Biochemist: The target is a bacterial protein annotated as a histidine kinase with response regulator receiver and GAF domains, though this sequence may cover only part of it.

Target: MIGTTFKIYLPRFEAETAQVPSGEAAGKRPTGTETILLVEDDEAILNLGKMILEELGYTVLAAPAPRHAIHLVEDHPADIHLLITDVVMPEMNGRELAEQLSANRPDLKCLYMSGYTADVIANSGILDEGVNLIQKPFGRNELAASVRQVLDRLE

Starting minibinder, 69 residues: DEELIRLIKKAYSLYDLLGWLRELRIKAERDGTRKSKEHYRKVKEILQKLFEEFRREVEEYIREVERAQ

Co-folded model of the target and the binder:
């Protein structure tokens, strides 16, 4: 069976029209002084995110569970600038994790990941309005843009 | 139909990642280093798992549509 749907949508045209962050035109990937904590119980998504973020220059601490993430933070002497976490996880959801980690790191920013659309998550009541969310699985451009939006936002 | 919209967005993301895999293959062929070849193989392995998962989700969606009849 030959699938024709991808030709009709031509994702390359959409990528061509996307606005490009200014720093990437210099031919260098932004080198991150930022350290990112990535929490995801799906091994494939965890490894995907880690590999994309490392290619973008970030330092990544990857954890398959909230308890592992908490231990990584406790053992890490340097600043952690961004938490990227699953919304729905067994035992402790992403909002609870973010609250616990922020108690000792008030400048820690957060980006949530979900297998559901933003509308479904908003209707669930798990997250407050206005939080930063990305749908899984994410493309390389989607993740890069979302991370910079969160890290570059004042406040 | 929110489930269909979710699947379409997932397909779009997977298409972007296939482009990345193609870039990594080209880089591995040009550079020839162990690191570049391992990077390609690791991403390929991950994408194979993601596409298999996507296939199952599409099949489940089709079954739900057929059961609504």
């Amino acid at each position: 069976m030959i699938g024709t749907t991808f030709k009709i949508y031509l994702p390359r045209f959409e990528a061509e029209t996307a606005q490009v962050p200014s720093g990437e035109a210099a031919g260098k990937r932004p080198t991150g002084t930022e350290t990112i904590l990535l929490v995801e119980d799906d091994e494939a998504i965890l490894n995907l995110g880690k590999m994309i973020l490392e290619e973008l220059g970030y330092t990544v601490l990857a954890a398959p569970a909230p308890r592992h993430a908490i231990h990584l933070v406790e053992d890490h002497p340097a600043d952690i600038h961004l938490l990227i976490t699953d919304v729905v996880m067994p035992e402790m959801n992403g909002r609870e994790l973010a609250e616990q980690l922020s108690a000792n790191r008030p400048d820690l920013k957060c980006l949530y990941m979900s297998g559901y659309t933003a509308d479904v998550i908003a209707n669930s009541g798990i997250l407050d309005e206005g939080v930063n969310l990305i749908q899984k699985p994410f493309g390389r451009n989607e993740l890069a843009a979302s991370v910079r939006q969160v890290l570059d936002r004042l406040e | 139909d929110e489930e269909l919209i979710r699947l379409i967005k997932k397909a779009y993301s997977l298409y972007d990642l296939l482009g990345w895999l193609r870039e990594l293959r080209i880089k591995a062929e040009r550079d020839g280093t162990r690191k570049s070849k391992e990077h390609y193989r690791k991403v390929k392995e991950i994408l194979q798992k993601l596409f298999e998962e996507f296939r199952r989700e599409v099949e489940e969606y089709i079954r739900e549509v057929e059961r609504a009849q």

Where does the binder sit?

Structural biologist: Its first helix runs along target Q135 to R140, while its second lies against the mostly helical stretch from target D42 to M51. All structures and effects on binding here are computed, not measured, reflecting a prediction model's view of the interface.

Biochemist: What happens with K10R, W20F and E23Q in the binder?

Structural biologist: On helix 1, K10 rests on target P137, and E23 forms a salt bridge with target R140. W20 lies against target M51, I52, E55 and R140, hydrogen bonding to that glutamate. The variant is expected to reduce affinity sharply and cannot be placed reliably. Phenylalanine lacks tryptophan's hydrogen bond donor and glutamine lacks the charge, so either loss could contribute.

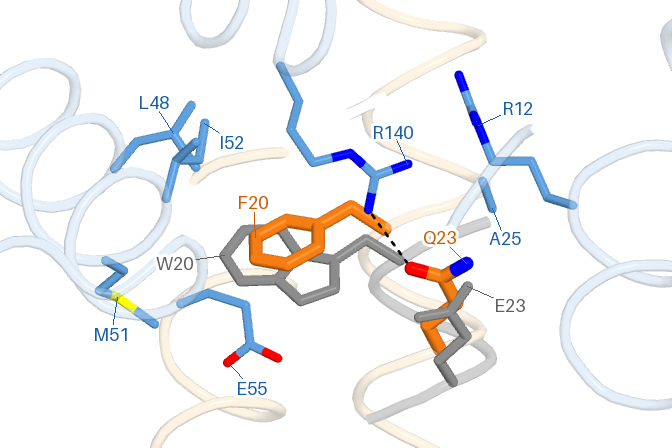
W20F and E23Q near target M51, E55 and R140, with old side chains gray, new ones orange and target residues blue. Only one of the repeated predictions is pictured each time, with dashes for its possible hydrogen bonds; only those that persist from model to model count as bonds in the text.

Biochemist: And Y12H, I46Q and L50R?

Structural biologist: Y12 grazes target P11. On helix 2, I46 sits against target A44, N47 and L48, while L50 brushes target I45, L48 and P137. Expected affinity falls steeply, with no dependable pose. Polar and charged side chains probably suit this largely hydrophobic patch poorly.

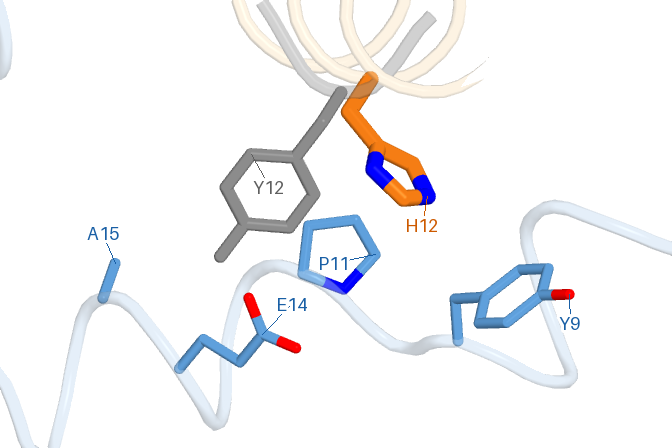
Y12H overlaid on the incumbent's pose, near target Y9 and P11.

Biochemist: What about Y15I, K42M and I46F?

Structural biologist: Y15 touches target P11, K42 touches target M51, and I46 occupies the patch around target L48. Together the edits are expected to reduce affinity greatly. The binder's placement becomes uncertain; a rigid ring may be too bulky at position 46, though that edit isn't isolated.

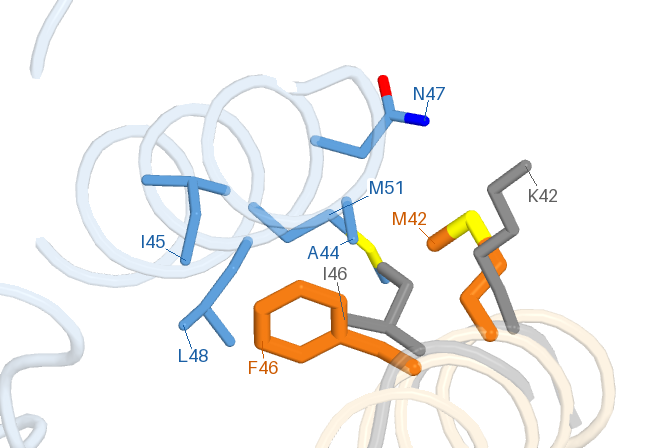
I46F and K42M overlaid on the incumbent's pose, near target A44, L48 and M51.

Biochemist: How do R6E, V43I and L50M fare?

Structural biologist: R6 hydrogen bonds through its backbone to target Q135, V43 meets target M51, and L50 skims the surface around target I45. A large reduction in affinity is expected. No trustworthy pose emerges to show whether the charge reversal or the reshaped hydrophobic residues matter more.

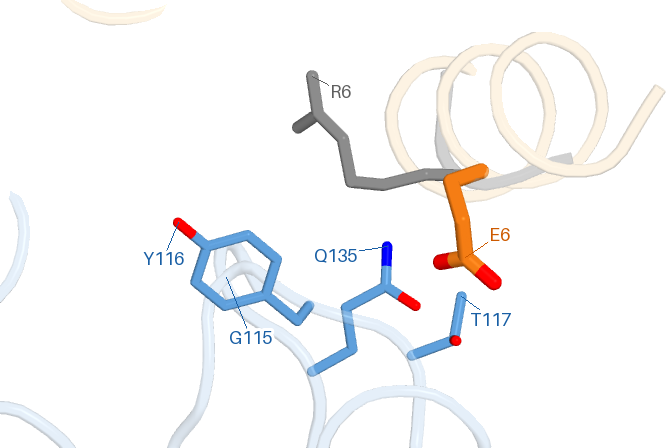
R6E overlaid on the incumbent's pose, near target G115 and Q135.

Biochemist: Take K10Q, D16S and V43I.

Structural biologist: K10 and V43 contact target P137 and M51 respectively. D16 lies on target G139 and hydrogen bonds to the backbone of target R140. This variant is expected to reduce affinity severely, leaving the pose unresolved. Serine may be a poor substitute for a carboxylate beside that loop's backbone.

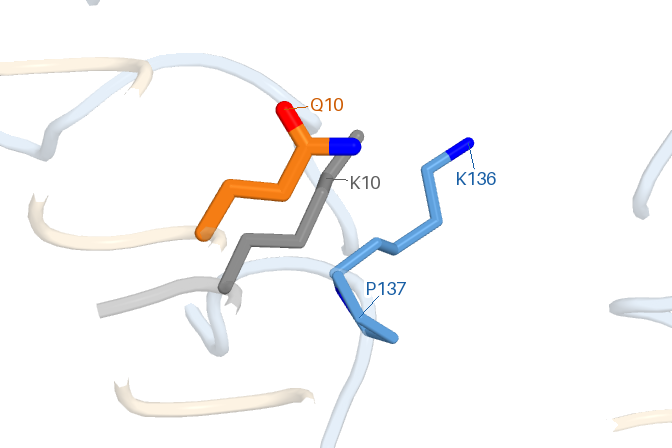
K10Q beside target K136 and P137.

Biochemist: What of K10A, Y12P and S13R?

Structural biologist: K10 rests on target P137, and Y12 grazes target P11. S13 hydrogen bonds to the backbone of target P137 and touches target F138. Affinity is expected to drop greatly, and no pose is convincing. Proline within helix 1 plausibly distorts the segment facing this loop.

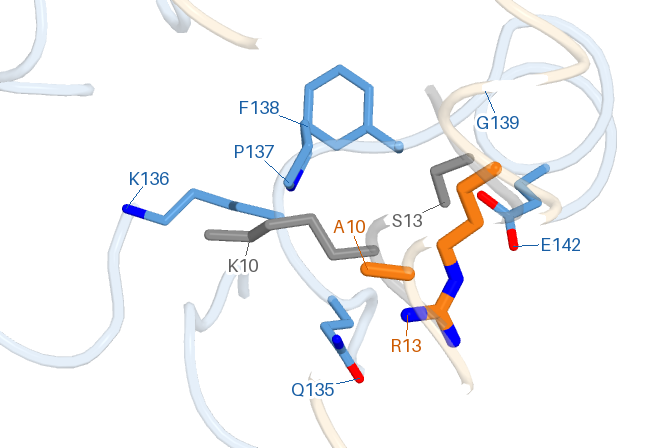
S13R and K10A overlaid on the incumbent's pose, near target P137, F138 and E142.

Biochemist: And S13R with K42M?

Structural biologist: These replace the serine at target P137 and F138 and the lysine on target M51. The pair is expected to reduce affinity. R13 keeps the backbone bond, adding a hydrogen bond to target Q135 and a salt bridge to target E142, while M42 still meets target M51. However, the binder shifts and its Y15 leaves target P11, so accommodating arginine may cost more than it gains.

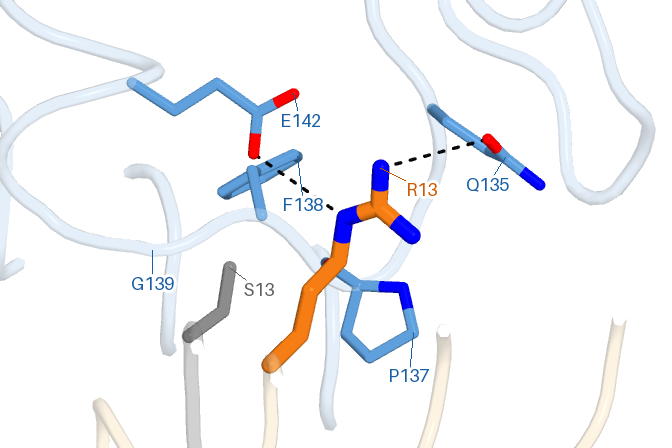
S13R among target Q135, P137 and E142.

Biochemist: What do R6Y, D16E and H39S do?

Structural biologist: R6 has its backbone bond to target Q135, D16 engages target G139 and R140, and H39 leans on target M51. This combination is expected to enhance affinity and becomes the incumbent. Y6 retains its backbone bond, lies against target T117 and Q135, and hydrogen bonds to the backbone of target G115. E16, perhaps through its longer reach, adds bonds to the backbone and side chain of target N141. These gains seem to outweigh S39 scarcely reaching target M51 and Y15 leaving target P11 as the pose shifts.

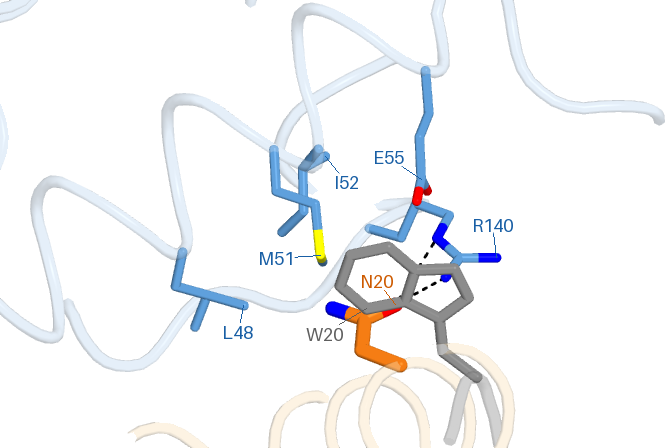
W20N near target M51, I52, E55 and R140.

Biochemist: I have W20N, K42V and I46V coming just before that variant, made on the starting design. How do they compare with the start?

Structural biologist: W20 spans target M51, I52, E55 and R140, K42 touches target M51, and I46 covers the patch around target L48. A steep reduction in affinity is expected, without a reliable pose. Shrinking all three probably strips away hydrophobic packing. They are dropped, and R6Y, D16E and H39S, which follow them, carry forward.

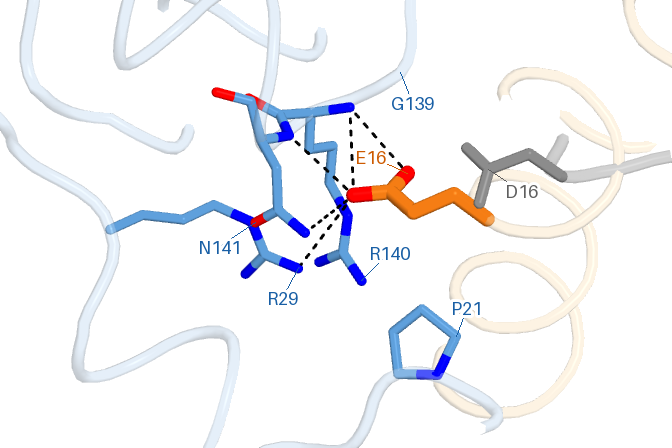
D16E beside target G139, R140 and N141.

Biochemist: On that incumbent, what about D1S, E2P and K10A?

Structural biologist: D1 has no lasting contact, E2 sits near the like-charged target D119, and K10 rests on target P137. These edits are expected to enhance affinity and are kept. A10 still meets target P137, and P2 brushes target Y116, which binder E3 and Y6 now contact in an adjusted pose. Relieving repulsion may help, and a methyl group apparently suffices at position 10.

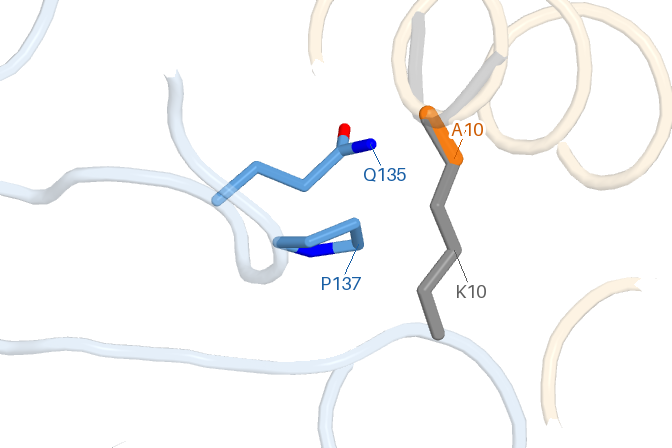
K10A near target Q135 and P137, with the old binder overlaid on the new pose.

Biochemist: How about L47H, L50I and F51L?

Structural biologist: Of these helix 2 residues, only L50 has a steady partner, target I45. Expected affinity is greatly reduced. I50 adds target P137 and W20 regains its bond to target E55, but Y6 loses its backbone bond to target Q135 and L14 leaves target P137. Altered packing between the binder's helices could explain the shift.

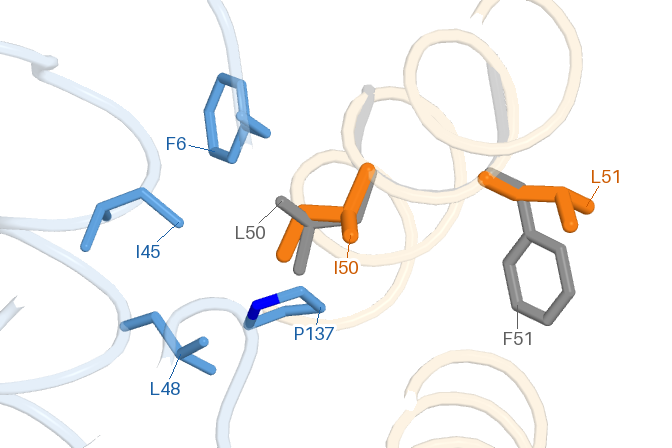
L50I and F51L near target F6, I45 and P137, with the old binder overlaid on the new pose.

Biochemist: And P2E, S13R and Q48E?

Structural biologist: P2 brushes target Y116, S13 engages target P137 and F138, and Q48 has no regular partner. The variant is expected to reduce affinity substantially. E2 again approaches target D119. R13 reaches target Q135 and E142 but lacks serine's bond to the loop backbone, while Y6's backbone bond and K9's packing at target Q135 disappear. Repulsion and crowding may both contribute.

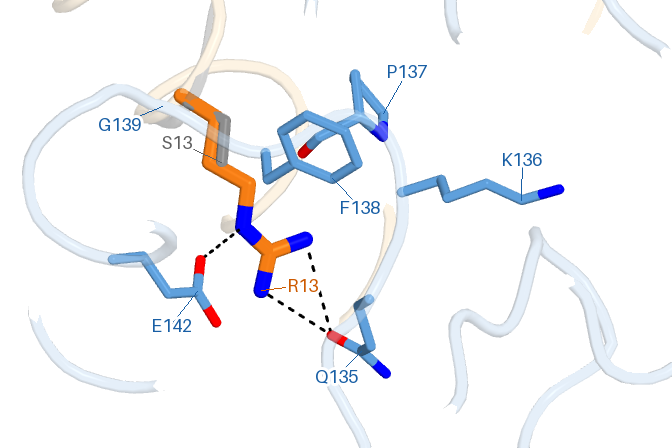
S13R near target Q135, F138 and E142.

Biochemist: What follows from G19L and I46M?

Structural biologist: G19 just reaches target P21, while I46 contacts target A44, N47 and L48. A large loss of affinity is expected. L19 finds no stable partner, and M46 gives up target A44, although the shift brings W20 onto target L48. These modest contact changes don't explain so large an effect.

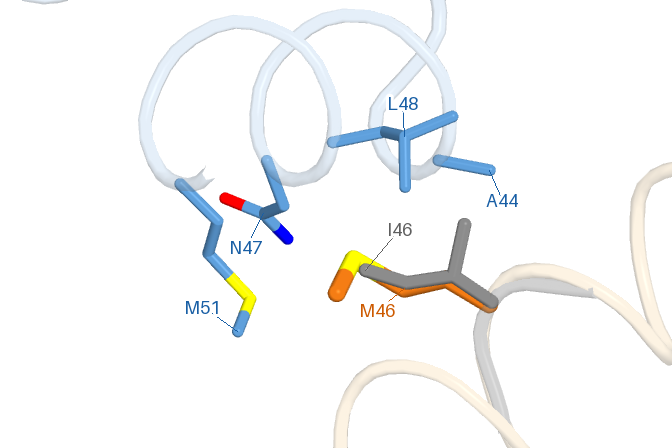
I46M near target A44, N47 and L48, with the old binder overlaid on the new pose.

Biochemist: Consider P2S, E23A and Q48M.

Structural biologist: E23 pairs with target R140, P2 grazes target Y116, and Q48 lacks a steady contact. This set is expected to reduce affinity sharply. The binder adopts a different pose, with none of the new residues consistently engaged. The lost salt bridge may have helped set its orientation.

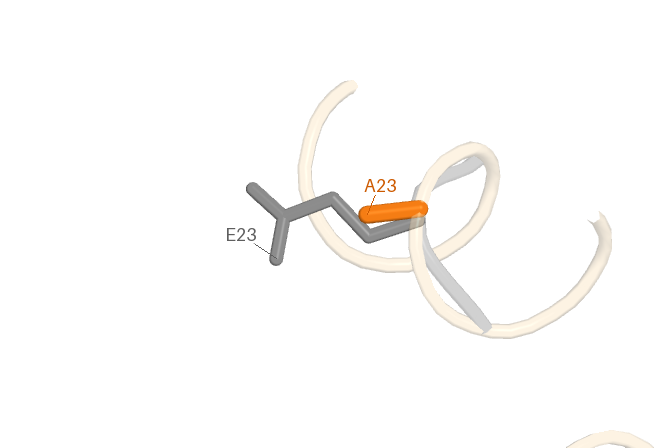
E23A with the old binder overlaid on the new pose and no target residue near enough to draw.

Biochemist: What about Y40W, E53H and Y61S?

Structural biologist: Neither tyrosine holds the target, and E53 lies near another acid, target D42. Affinity is expected to fall a long way, and the pose is uncertain. The contacts offer no explanation, though replacing the tyrosines might disturb the binder's fold.

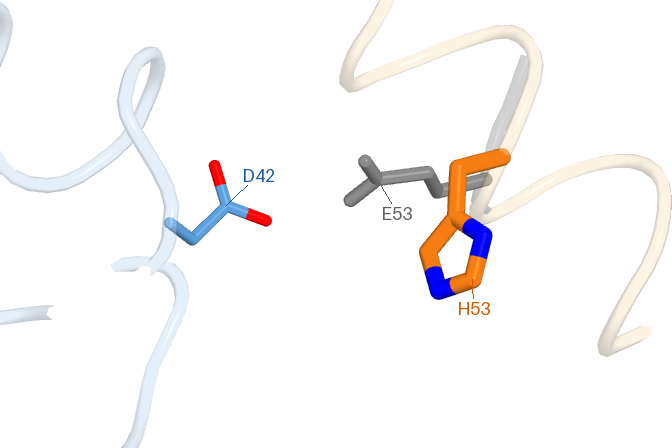
E53H overlaid on the incumbent's pose, near target D42.

Biochemist: And L4F, Q48E and V58F?

Structural biologist: None of the original residues touches the target persistently. The edits are expected to reduce affinity greatly, with no credible placement. Bulky rings might disrupt helix packing, but that is conjecture.

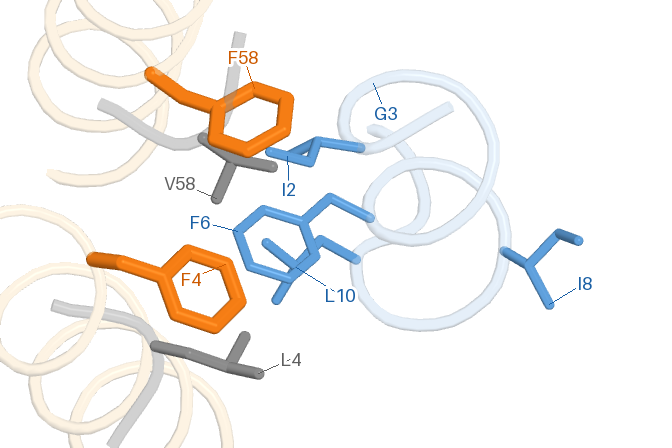
V58F and L4F with target F6, I8 and L10.

Biochemist: How do E53Y and R55E compare?

Structural biologist: E53 neighbors target D42, while R55 has no fixed target partner. Expected affinity drops steeply, and the pose is unreliable. Removing an apparent repulsion is not enough here; the new ring or the charge reversal may carry its own cost.

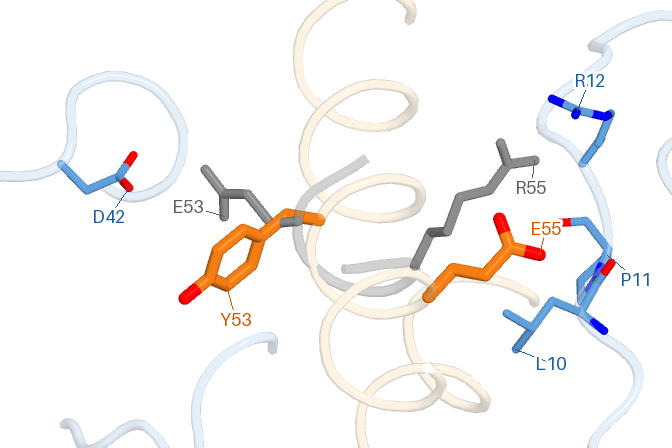
R55E and E53Y overlaid on the incumbent's pose, near target R12 and D42.

Biochemist: What happens with L18A and V43L?

Structural biologist: L18 makes no sustained target contact, and V43 sits on target M51. The pair is expected to enhance affinity, giving a new incumbent. A18 stays out of contact and L43 keeps target M51. As the binder shifts, its K49 gains a salt bridge to target E43 and its I46 leaves target A44. Repacking may seat helix 2 more favorably, though neither edit can take sole credit.

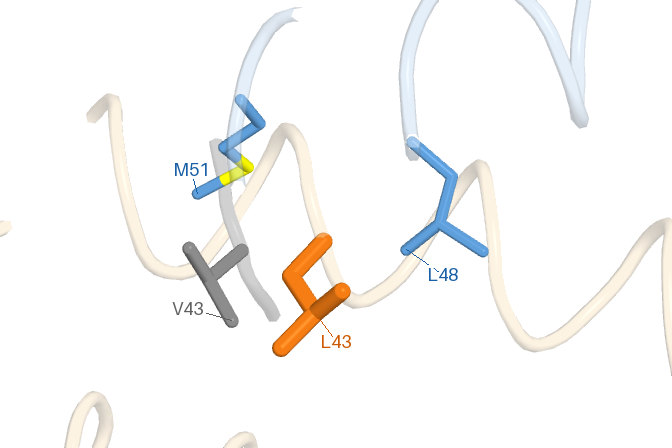
V43L beside target L48 and M51.

Biochemist: And E3M, S13R and E53D?

Structural biologist: E3 now lacks a steady partner, S13 engages target P137 and F138, and E53 remains near target D42. Affinity is expected to be essentially unchanged, so the incumbent stays. M3 meets target Y116, R13 keeps serine's contacts while adding target Q135 and E142, and D53 still faces target D42. Losses may cancel the gains: Y6 gives up packing on target G115 and its backbone bond to target Q135, which K9 also leaves.

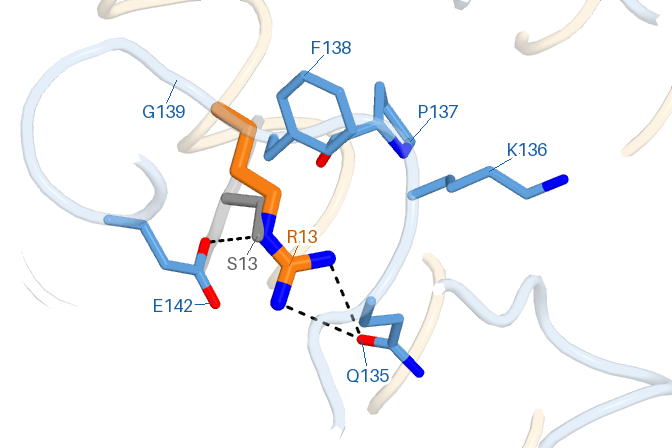
S13R beside target Q135, P137, F138 and E142.

Biochemist: Which design comes out best overall?

Structural biologist: The one carrying D1S, E2P, R6Y, K10A, D16E, L18A, H39S and V43L. Its interface is confidently modelled, and its expected affinity is far above the start's.

Final sequence: SPELIYLIKAAYSLYELAGWLRELRIKAERDGTRKSKESYRKLKEILQKLFEEFRREVEEYIREVERAQ

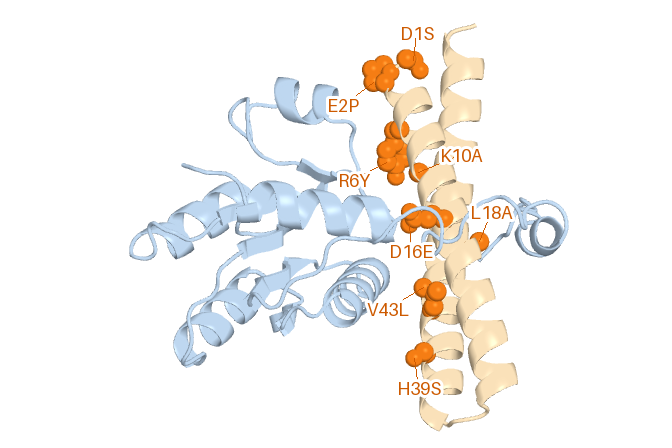
The whole final complex, with the target pale blue, the binder pale orange and side chains differing from the start as orange spheres.

Biochemist: So what does this target want from a binder?

Structural biologist: On helix 1, the predictions favor tyrosine at 6 against target G115 and Q135, small residues at 10 and 13 over target P137, and glutamate at 16 bonding to the backbone of target R140 and N141. Leucine at 17 and tryptophan at 20 cover target L48, M51 and I52, while an acid at 23 pairs with target R140. On helix 2, they favor aliphatic residues at 43, 46 and 50 against target M51, L48 and I45, with lysine at 49 beside target E43.

They disfavor an acid at 2, proline in the middle of helix 1, smaller residues at 20 and polar ones on the hydrophobic patch. Arginine at 13 can add contacts, yet no variant carrying it improves predicted affinity. Because the edits always come in groups, each of these preferences remains an inference.